Biochemist: The target is a DUF1488 domain-containing protein from Pseudomonadota, possibly a single domain of it: MSLASTSPPITAQAAQADSIGYLALTFVGKRLPLQVLRSAAGYYIGTFDDHDGPCSRESFEYFPSRDAAAKALATGAWTQRSHP

The starting design is a nanobody: EVQLVESGGGVVQPGGSLRLSCAASGFTLSDYMMYWYRQAAGIERELIAAIISQGILIYVDSVKGRFTISRDNSENTMYLQMNSLRAEDTGLYYCARSSRPLGESYSLSKIEFSWGQGTLVTVSS

This is the structural model for those sequences.
Amino acid sequence: MSLASTSPPITAQAAQADSIGYLALTFVGKRLPLQVLRSAAGYYIGTFDDHDGPCSRESFEYFPSRDAAAKALATGAWTQRSHP
Amino acid sequence: EVQLVESGGGVVQPGGSLRLSCAASGFTLSDYMMYWYRQAAGIERELIAAIISQGILIYVDSVKGRFTISRDNSENTMYLQMNSLRAEDTGLYYCARSSRPLGESYSLSKIEFSWGQGTLVTVSS
């Protein structure tokens, strides 16, 4: 009975609706929650793996502050990168 | 030796259908994340569909509902069924394999897929 378990197919929109990283899922195979992370270039929306550390940068934008990134994440006002 | 061989491309009218195949050798297809990409003239390759961990299917918005990715493990072959084809779907279609098996970690900054040679799809009236 194979079935097809199939979960519904996933798009970038579906991943964002579930607050998970689309690039982490697609290219690493991990469901990781979207969160605000920091790099030398600024704050961004990405994913973090408890074992391996920062996993993916999901937003195209870098934000000037943690609050700006958090607001973008909460409101969806950010652009999903289509490739790593 | 790892090999990926795409086939099934051809010329088709808008609204038509094609089924692409990606025959894999040198590895077991179900042990890896597998991808279909396409490349139109003058554009970088773009992801269109994938089968990843736990059999999860990924599609980009432009093909969702029209394309179906699947695989047959007994034939070690992945497929892309393309329906309702449009002129914008014209391009060279590649299958690709993740650099590491399912369950292994690797950095997104060093993605090194194994690629096939591609099969040409032309959608024209």
């Amino acid at each position: 009975m194979s079935l097809a378990s199939t979960s519904p197919p996933i798009t970038a929109q579906a991943a964002q609706a579930d607050s998970i990283g689309y690039l982490a899922l697609t290219f690493v195979g991990k469901r990781l929650p979207l969160q605000v992370l920091r790099s030398a270039a600024g704050y961004y929306i990405g994913t973090f793996d408890d074992h391996d550390g920062p996993c993916s940068r999901e937003s195209f934008e870098y934000f000037p502050s943690r609050d700006a990134a958090a607001k973008a994440l909460a409101t969806g006002a950010w652009t999903q990168r289509s490739h790593p | 030796e790892v090999q990926l061989v795409e086939s099934g491309g051809g010329v088709v009218q808008p609204g038509g259908s094609l089924r692409l195949s990606c025959a894999a050798s040198g590895f077991t297809l179900s042990d890896y994340m597998m991808y279909w990409y396409r490349q139109a003239a003058g554009i970088e390759r773009e992801l269109i569909a994938a089968i990843i961990s736990q059999g999860i299917l990924i599609y980009v918005d432009s093909v969702k509902g029209r394309f179906t990715i699947s695989r047959d493990n007994s034939e070690n072959t992945m497929y892309l069924q393309m329906n309702s084809l449009r002129a914008e779907d014209t391009g060279l279609y590649y299958c690709a394999r993740s650099s590491r098996p399912l369950g292994e970690s690797y950095s997104l900054s060093k993605i090194e897929f194994s690629w096939g040679q591609g099969t040409l799809v032309t959608v024209s009236s």

How does it sit on the target?

Structural biologist: All the structures and binding effects here are predicted rather than measured. Numbering runs sequentially along each chain, not by an antibody scheme.

The binder gathers around the target's helical stretch from Tyr22 to Val28. CDR1 contributes Met33 and Tyr35, CDR2 adds Ile52 and Ile58, and CDR3 surrounds target Phe27 with Leu108, Ile111 and Phe113. Nearby, binder Leu57 and Tyr59 form backbone hydrogen bonds with Ile10 in a target loop.

Biochemist: What happens in the first trial, with Y35V?

Structural biologist: It gives a much poorer predicted binder. Binder Tyr35 rests against target Thr26 and Phe27 and hydrogen-bonds to the Thr26 backbone. Valine has neither the reach nor the hydroxyl, which may be why no reliable binding arrangement emerges.

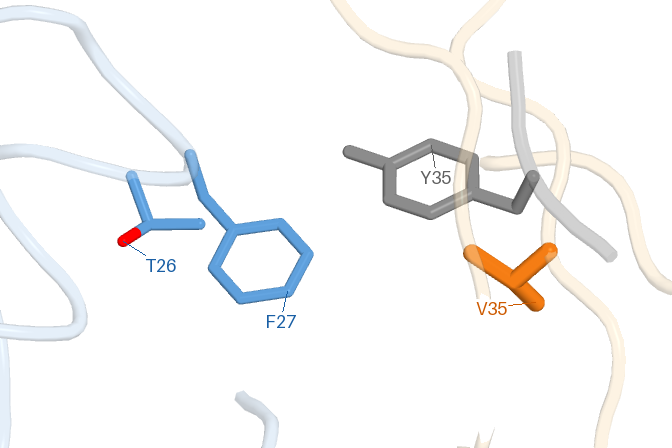
Y35V beside target Thr26 and Phe27, with the old side chain gray, the new one orange and target residues blue. The close-ups each come from a single predicted structure, whose polar contacts are dashed; the text follows the consensus of the predictions, so the two can differ.

Biochemist: What about M33W, Y59T and F113Y together?

Structural biologist: They are expected to reduce affinity sharply. The original side chains touch target Val28, Pro9 and Phe27, respectively. The variant cannot be placed with confidence, and the three effects cannot be separated.

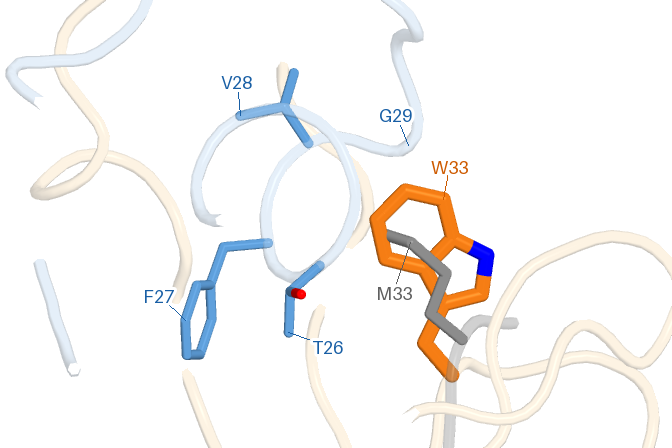
M33W near target Thr26 through Gly29.

Biochemist: And M33V alone?

Structural biologist: That is a far poorer predicted binder. Methionine lies against target Val28, whereas valine only grazes Thr26 and Gly29. Binder Ile52 also loses target Thr26, and binder Ser53 its hydrogen bond to Gly29, so the longer side chain may help seat CDR2.

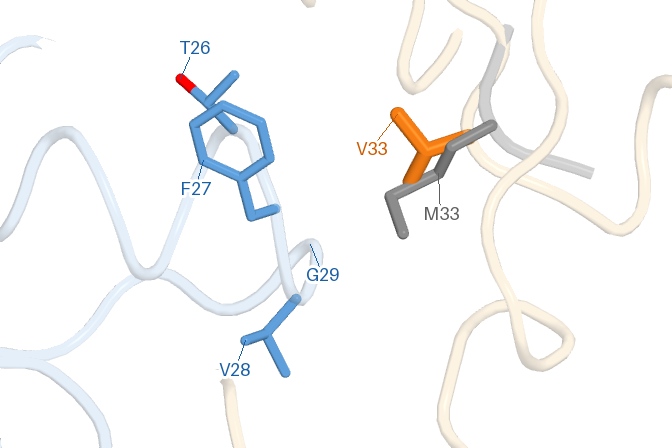
M33V with target Thr26, Val28 and Gly29.

Biochemist: What does I52V do in CDR2?

Structural biologist: It is expected to enhance affinity, and becomes the running best. Valine keeps isoleucine's contacts with target Leu25 and Thr26. Binder Met33 and Ser53 now nestle against target Gly29, and binder Ile56 against Leu25. Removing one carbon may let the surfaces settle closer.

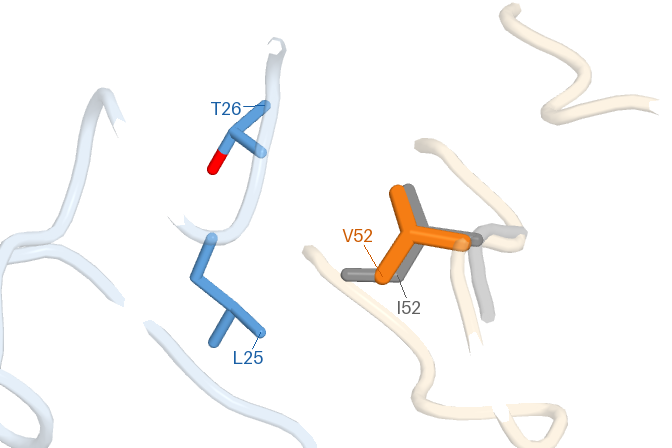
I52V beside target Leu25 and Thr26.

Biochemist: On that background, how does I58F fare?

Structural biologist: It makes a much poorer predicted binder. Binder Ile58 fits among target Ile10, Tyr22 and Leu25, where loop meets helix. With phenylalanine there is no dependable model of the complex; the rigid ring is plausibly too bulky.

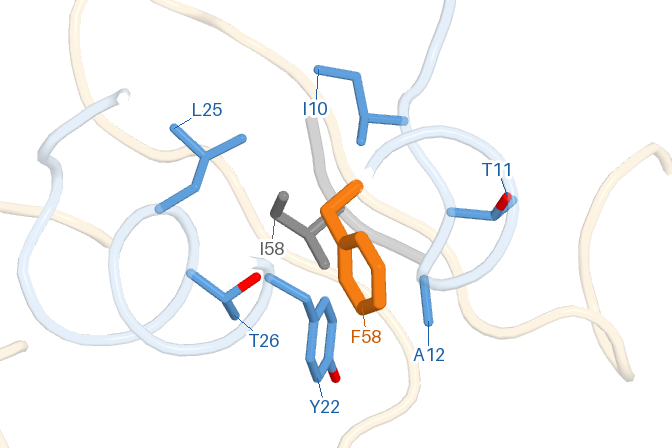
I58F among target Ile10, Tyr22, Leu25 and Thr26.

Biochemist: And I56L?

Structural biologist: It is expected to reduce affinity. Leucine keeps the contact with target Leu25 and adds Ile10, so the contacts do not explain the loss.

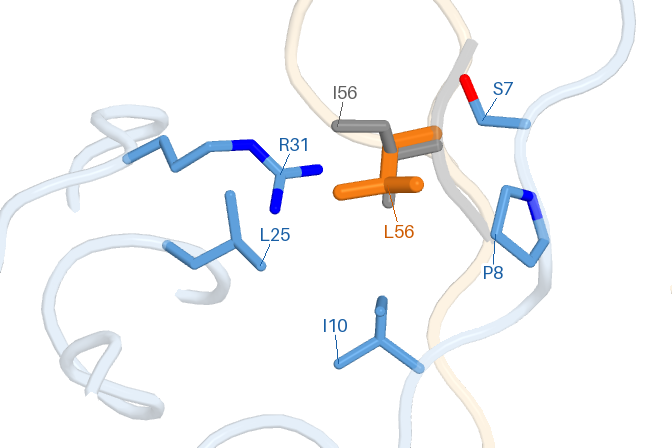
I56L near target Ile10, Leu25 and Arg31.

Biochemist: What comes of V52L?

Structural biologist: A far poorer predicted binder. Leucine still touches target Leu25 and Thr26, and CDR3 even gains contacts with target Leu23 and Cys55. But binder Ser53 loses its hydrogen bond and packing with Gly29, and binder Ile56 loses Leu25. The larger, differently branched side chain may push its neighbors away from the target.

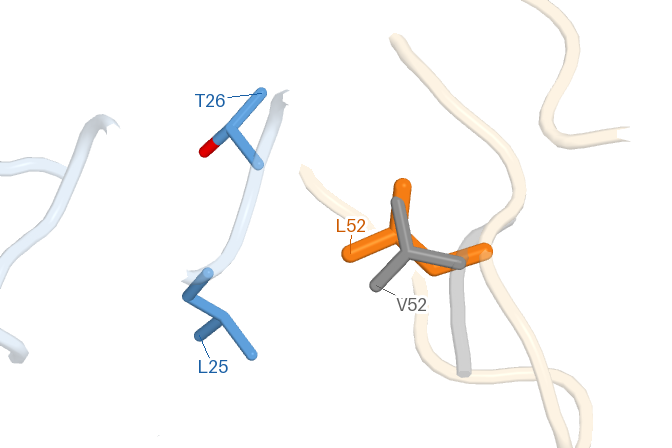
V52L against target Leu25 and Thr26.

Biochemist: How about S53Y?

Structural biologist: This edit is expected to reduce affinity. Tyrosine touches target Leu25 and Gly29 but gives up serine's hydrogen bond to the Gly29 backbone. Binder Met33 loses Gly29 too, suggesting that the ring crowds this end of the helix.

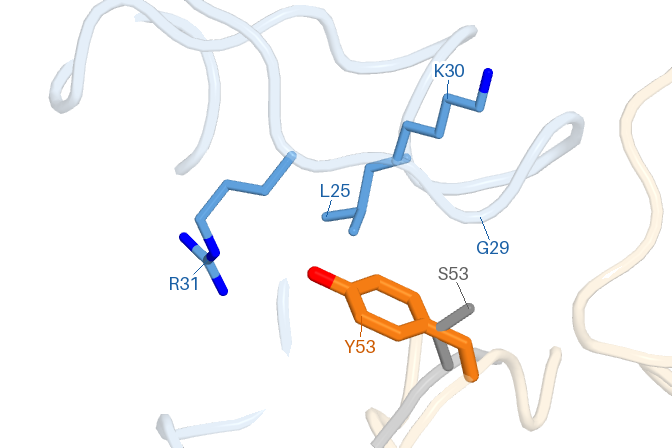
S53Y with target Leu25, Gly29, Lys30 and Arg31.

Biochemist: And I58W?

Structural biologist: The result is a much poorer predicted binder, with no trustworthy placement. As with phenylalanine, the space that isoleucine fills among target Ile10, Tyr22 and Leu25 seems unsuited to an aromatic ring.

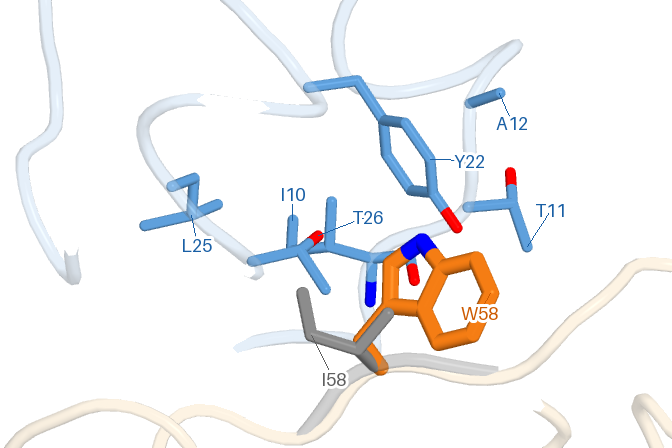
I58W laid onto the earlier design's pose, near target Ile10, Tyr22 and Leu25.

Biochemist: What happens when S53T, S107T and I111V are combined?

Structural biologist: They give a better predicted binder, and all three join Val52 in the running best. Thr53 stays against target Gly29, though without serine's hydrogen bond. Thr107 reaches target Cys55, where serine had no steady partner, and Val111 retains target Phe27.

Elsewhere, the backbone of binder Tyr106 gains a hydrogen bond to target Lys30, while binder Leu108 gains packing with Leu23 and a backbone hydrogen bond with Cys55. CDR3 appears better seated, but no single edit can take the credit.

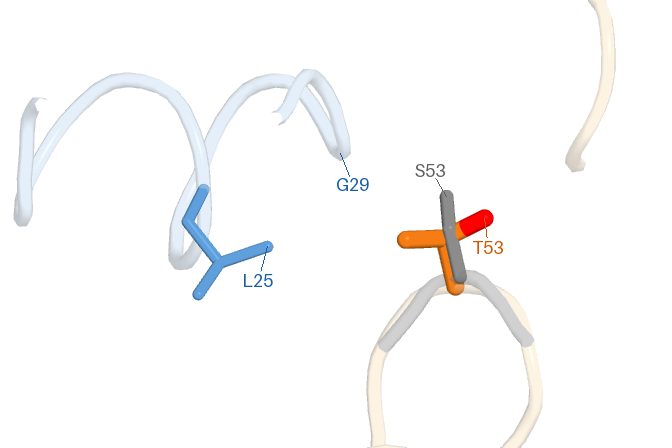
S53T beside target Leu25 and Gly29.

Biochemist: What about M33L, I56K and I58F?

Structural biologist: Together they are expected to reduce affinity greatly. Beforehand, binder Met33 touches target Val28 and Gly29, Ile56 only skims the surface, and Ile58 meets target Ile10, Tyr22, Leu25 and Thr26. The variant has no convincing fit. I58F was damaging alone and could suffice here.

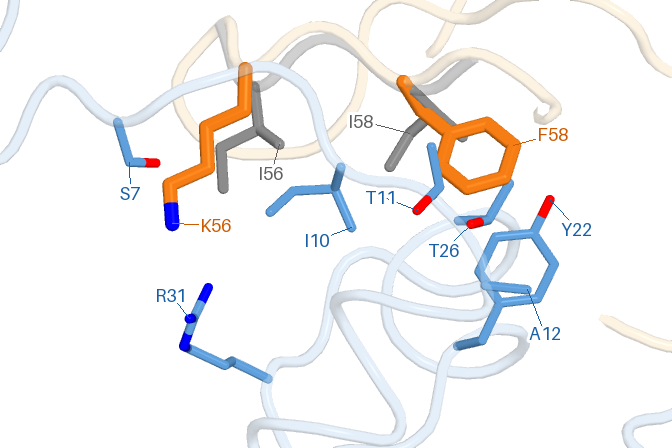
I58F and I56K laid onto the earlier design's pose, near target Ile10, Tyr22 and Arg31.

Biochemist: How does T53Q fare?

Structural biologist: Predicted affinity is essentially unchanged, and Thr53 stays. Both side chains lie against target Gly29, so the position seems to accept polar residues of different lengths.

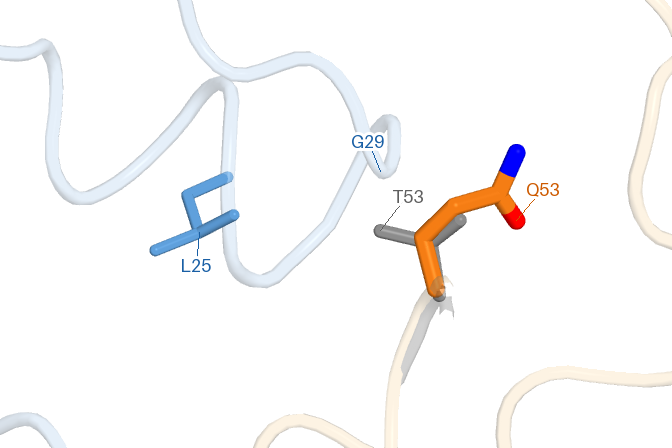
T53Q near target Leu25 and Gly29.

Biochemist: And the trial with I56M, Y59W and Y106G?

Structural biologist: It yields a far poorer predicted binder, whose position on the target is uncertain. Binder Ile56 makes little contact, but Tyr59 engages target Pro9 and Ile10, and Tyr106 touches target Val28 and hydrogen-bonds with Phe27 and Lys30. Glycine could loosen CDR3, or tryptophan could crowd the target loop; the trial isolates neither.

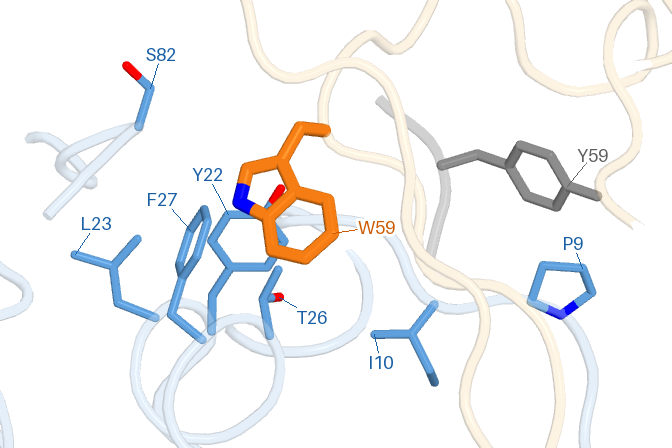
Y59W laid onto the earlier design's pose, with target Pro9, Ile10 and Tyr22.

Biochemist: What does L57N do?

Structural biologist: It is expected to reduce affinity. The backbone hydrogen bond with target Ile10 survives, but the contact with Pro9 disappears. Polar asparagine is probably a worse partner than leucine for proline's nonpolar ring.

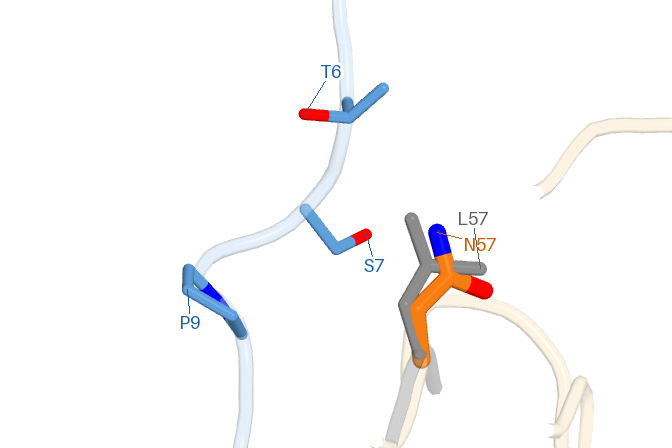
L57N beside target Thr6, Ser7 and Pro9.

Biochemist: And F113Y by itself?

Structural biologist: That makes a much poorer predicted binder. Binder Phe113 leans on target Phe27, and with tyrosine no credible complex emerges. The added hydroxyl may lack room or a hydrogen-bond partner in this hydrophobic cluster.

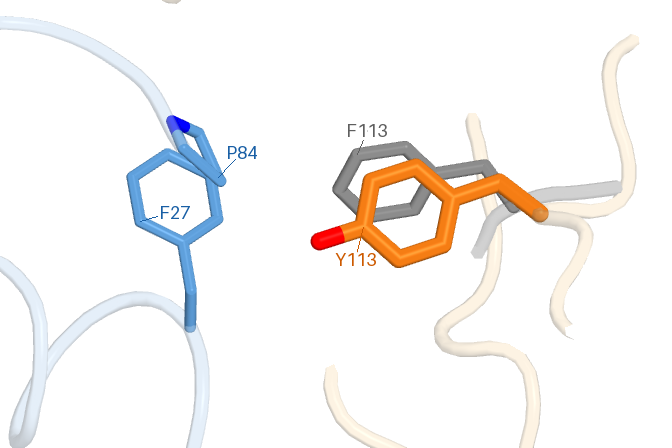
F113Y laid onto the earlier design's pose, near target Phe27 and Pro84.

Biochemist: How about L108P?

Structural biologist: It is expected to reduce affinity steeply. Binder Leu108 touches target Leu23, Phe27, Val28, Ser56 and Pro84, and shares a backbone hydrogen bond with Cys55. Proline keeps only Val28, while binder Tyr106 loses its bond to Lys30 and Thr107 its contact with Cys55. Proline is shorter, lacks a backbone NH and restricts the loop's shape, any of which could contribute.

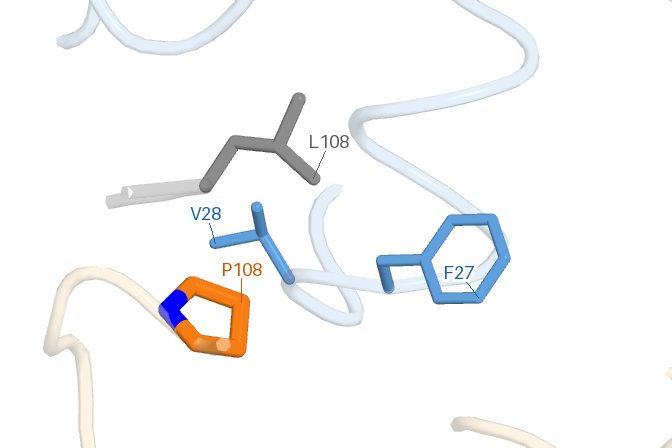
L108P near target Phe27 and Val28, with the old binder laid onto the new pose.

Biochemist: What happens with S98N?

Structural biologist: It is a better predicted binder and becomes the running best. Binder Ser98 has no consistent target contact, whereas asparagine hydrogen-bonds to the backbone of target Phe27. Its longer amide side chain probably spans a gap that serine cannot.

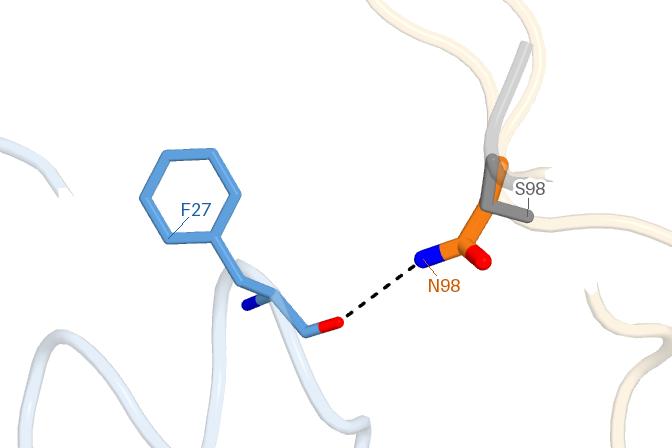
S98N beside target Phe27.

Biochemist: And Y35R, L57N and Y106K together?

Structural biologist: They give a far poorer predicted binder that cannot be reliably positioned. Both tyrosines lie against the target helix and hydrogen-bond to its backbone, while Leu57 covers target Pro9. Flexible, charged side chains probably replace those rings badly, but L57N was already unfavorable alone, so the blame cannot be apportioned.

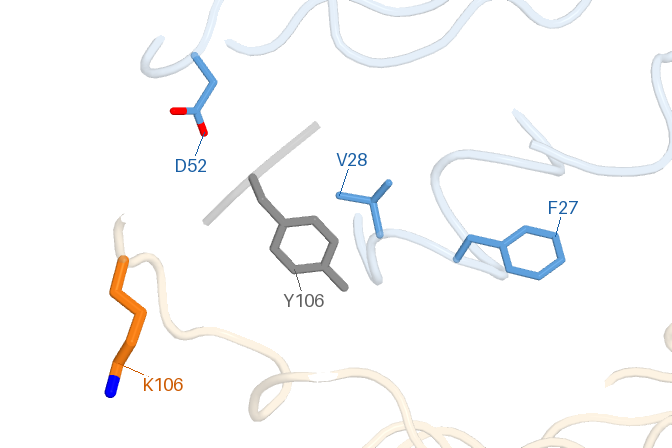
Y106K laid onto the earlier design's pose, with target Phe27, Val28 and Asp52.

Biochemist: What does M33L do alone?

Structural biologist: It is expected to reduce affinity. Leucine touches target Val28 and Gly29 just as methionine does, so the contacts leave the difference unexplained.

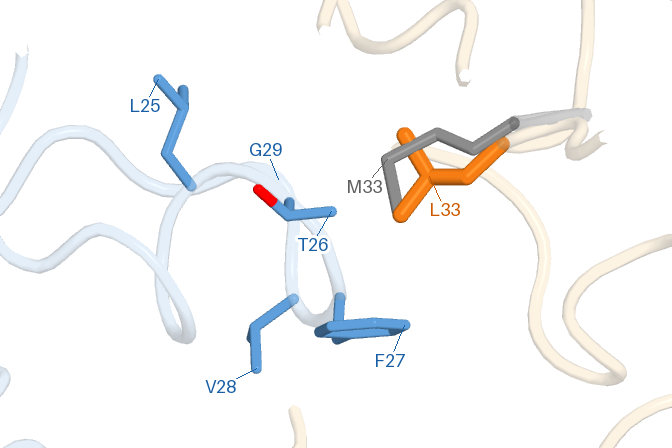
M33L alongside target Leu25 through Gly29.

Biochemist: Which design is best overall?

Structural biologist: The one carrying I52V, S53T, S98N, S107T and I111V. It is a far better predicted binder than the start, with a confidently modelled interface.

Its sequence is: EVQLVESGGGVVQPGGSLRLSCAASGFTLSDYMMYWYRQAAGIERELIAAIVTQGILIYVDSVKGRFTISRDNSENTMYLQMNSLRAEDTGLYYCARNSRPLGESYTLSKVEFSWGQGTLVTVSS

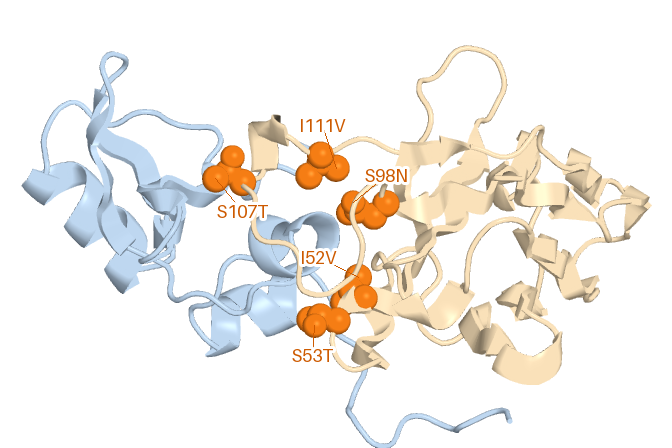
The final complex, with the target pale blue, the binder pale orange and side chains that differ from the start as orange spheres.

Biochemist: So what does this target want from a binder?

Structural biologist: The predictions favor close hydrophobic packing around target Phe27 and Val28, supplied by binder Met33, Leu108, Val111 and Phe113. They also favor side chains that hydrogen-bond to the target backbone at Thr26 and Phe27: binder Tyr35, Asn98 and Tyr106.

In CDR2, they favor compact valine at 52, a modest polar residue at 53, isoleucine at 56 and 58, and nonpolar leucine at 57, with the backbones of 57 and 59 holding target Ile10. In CDR3, Thr107 and the Leu108 backbone extend the interface to target Cys55, although Thr107 and Val111 are supported only as part of a combined change.

The predictions argue against aromatic rings at binder positions 53 and 58, leucine at 52, proline at 108, a hydroxyl on Phe113, and shortening Met33 or Tyr35. An added contact is not enough on its own: the favored designs gain contacts while keeping the neighboring packing in place.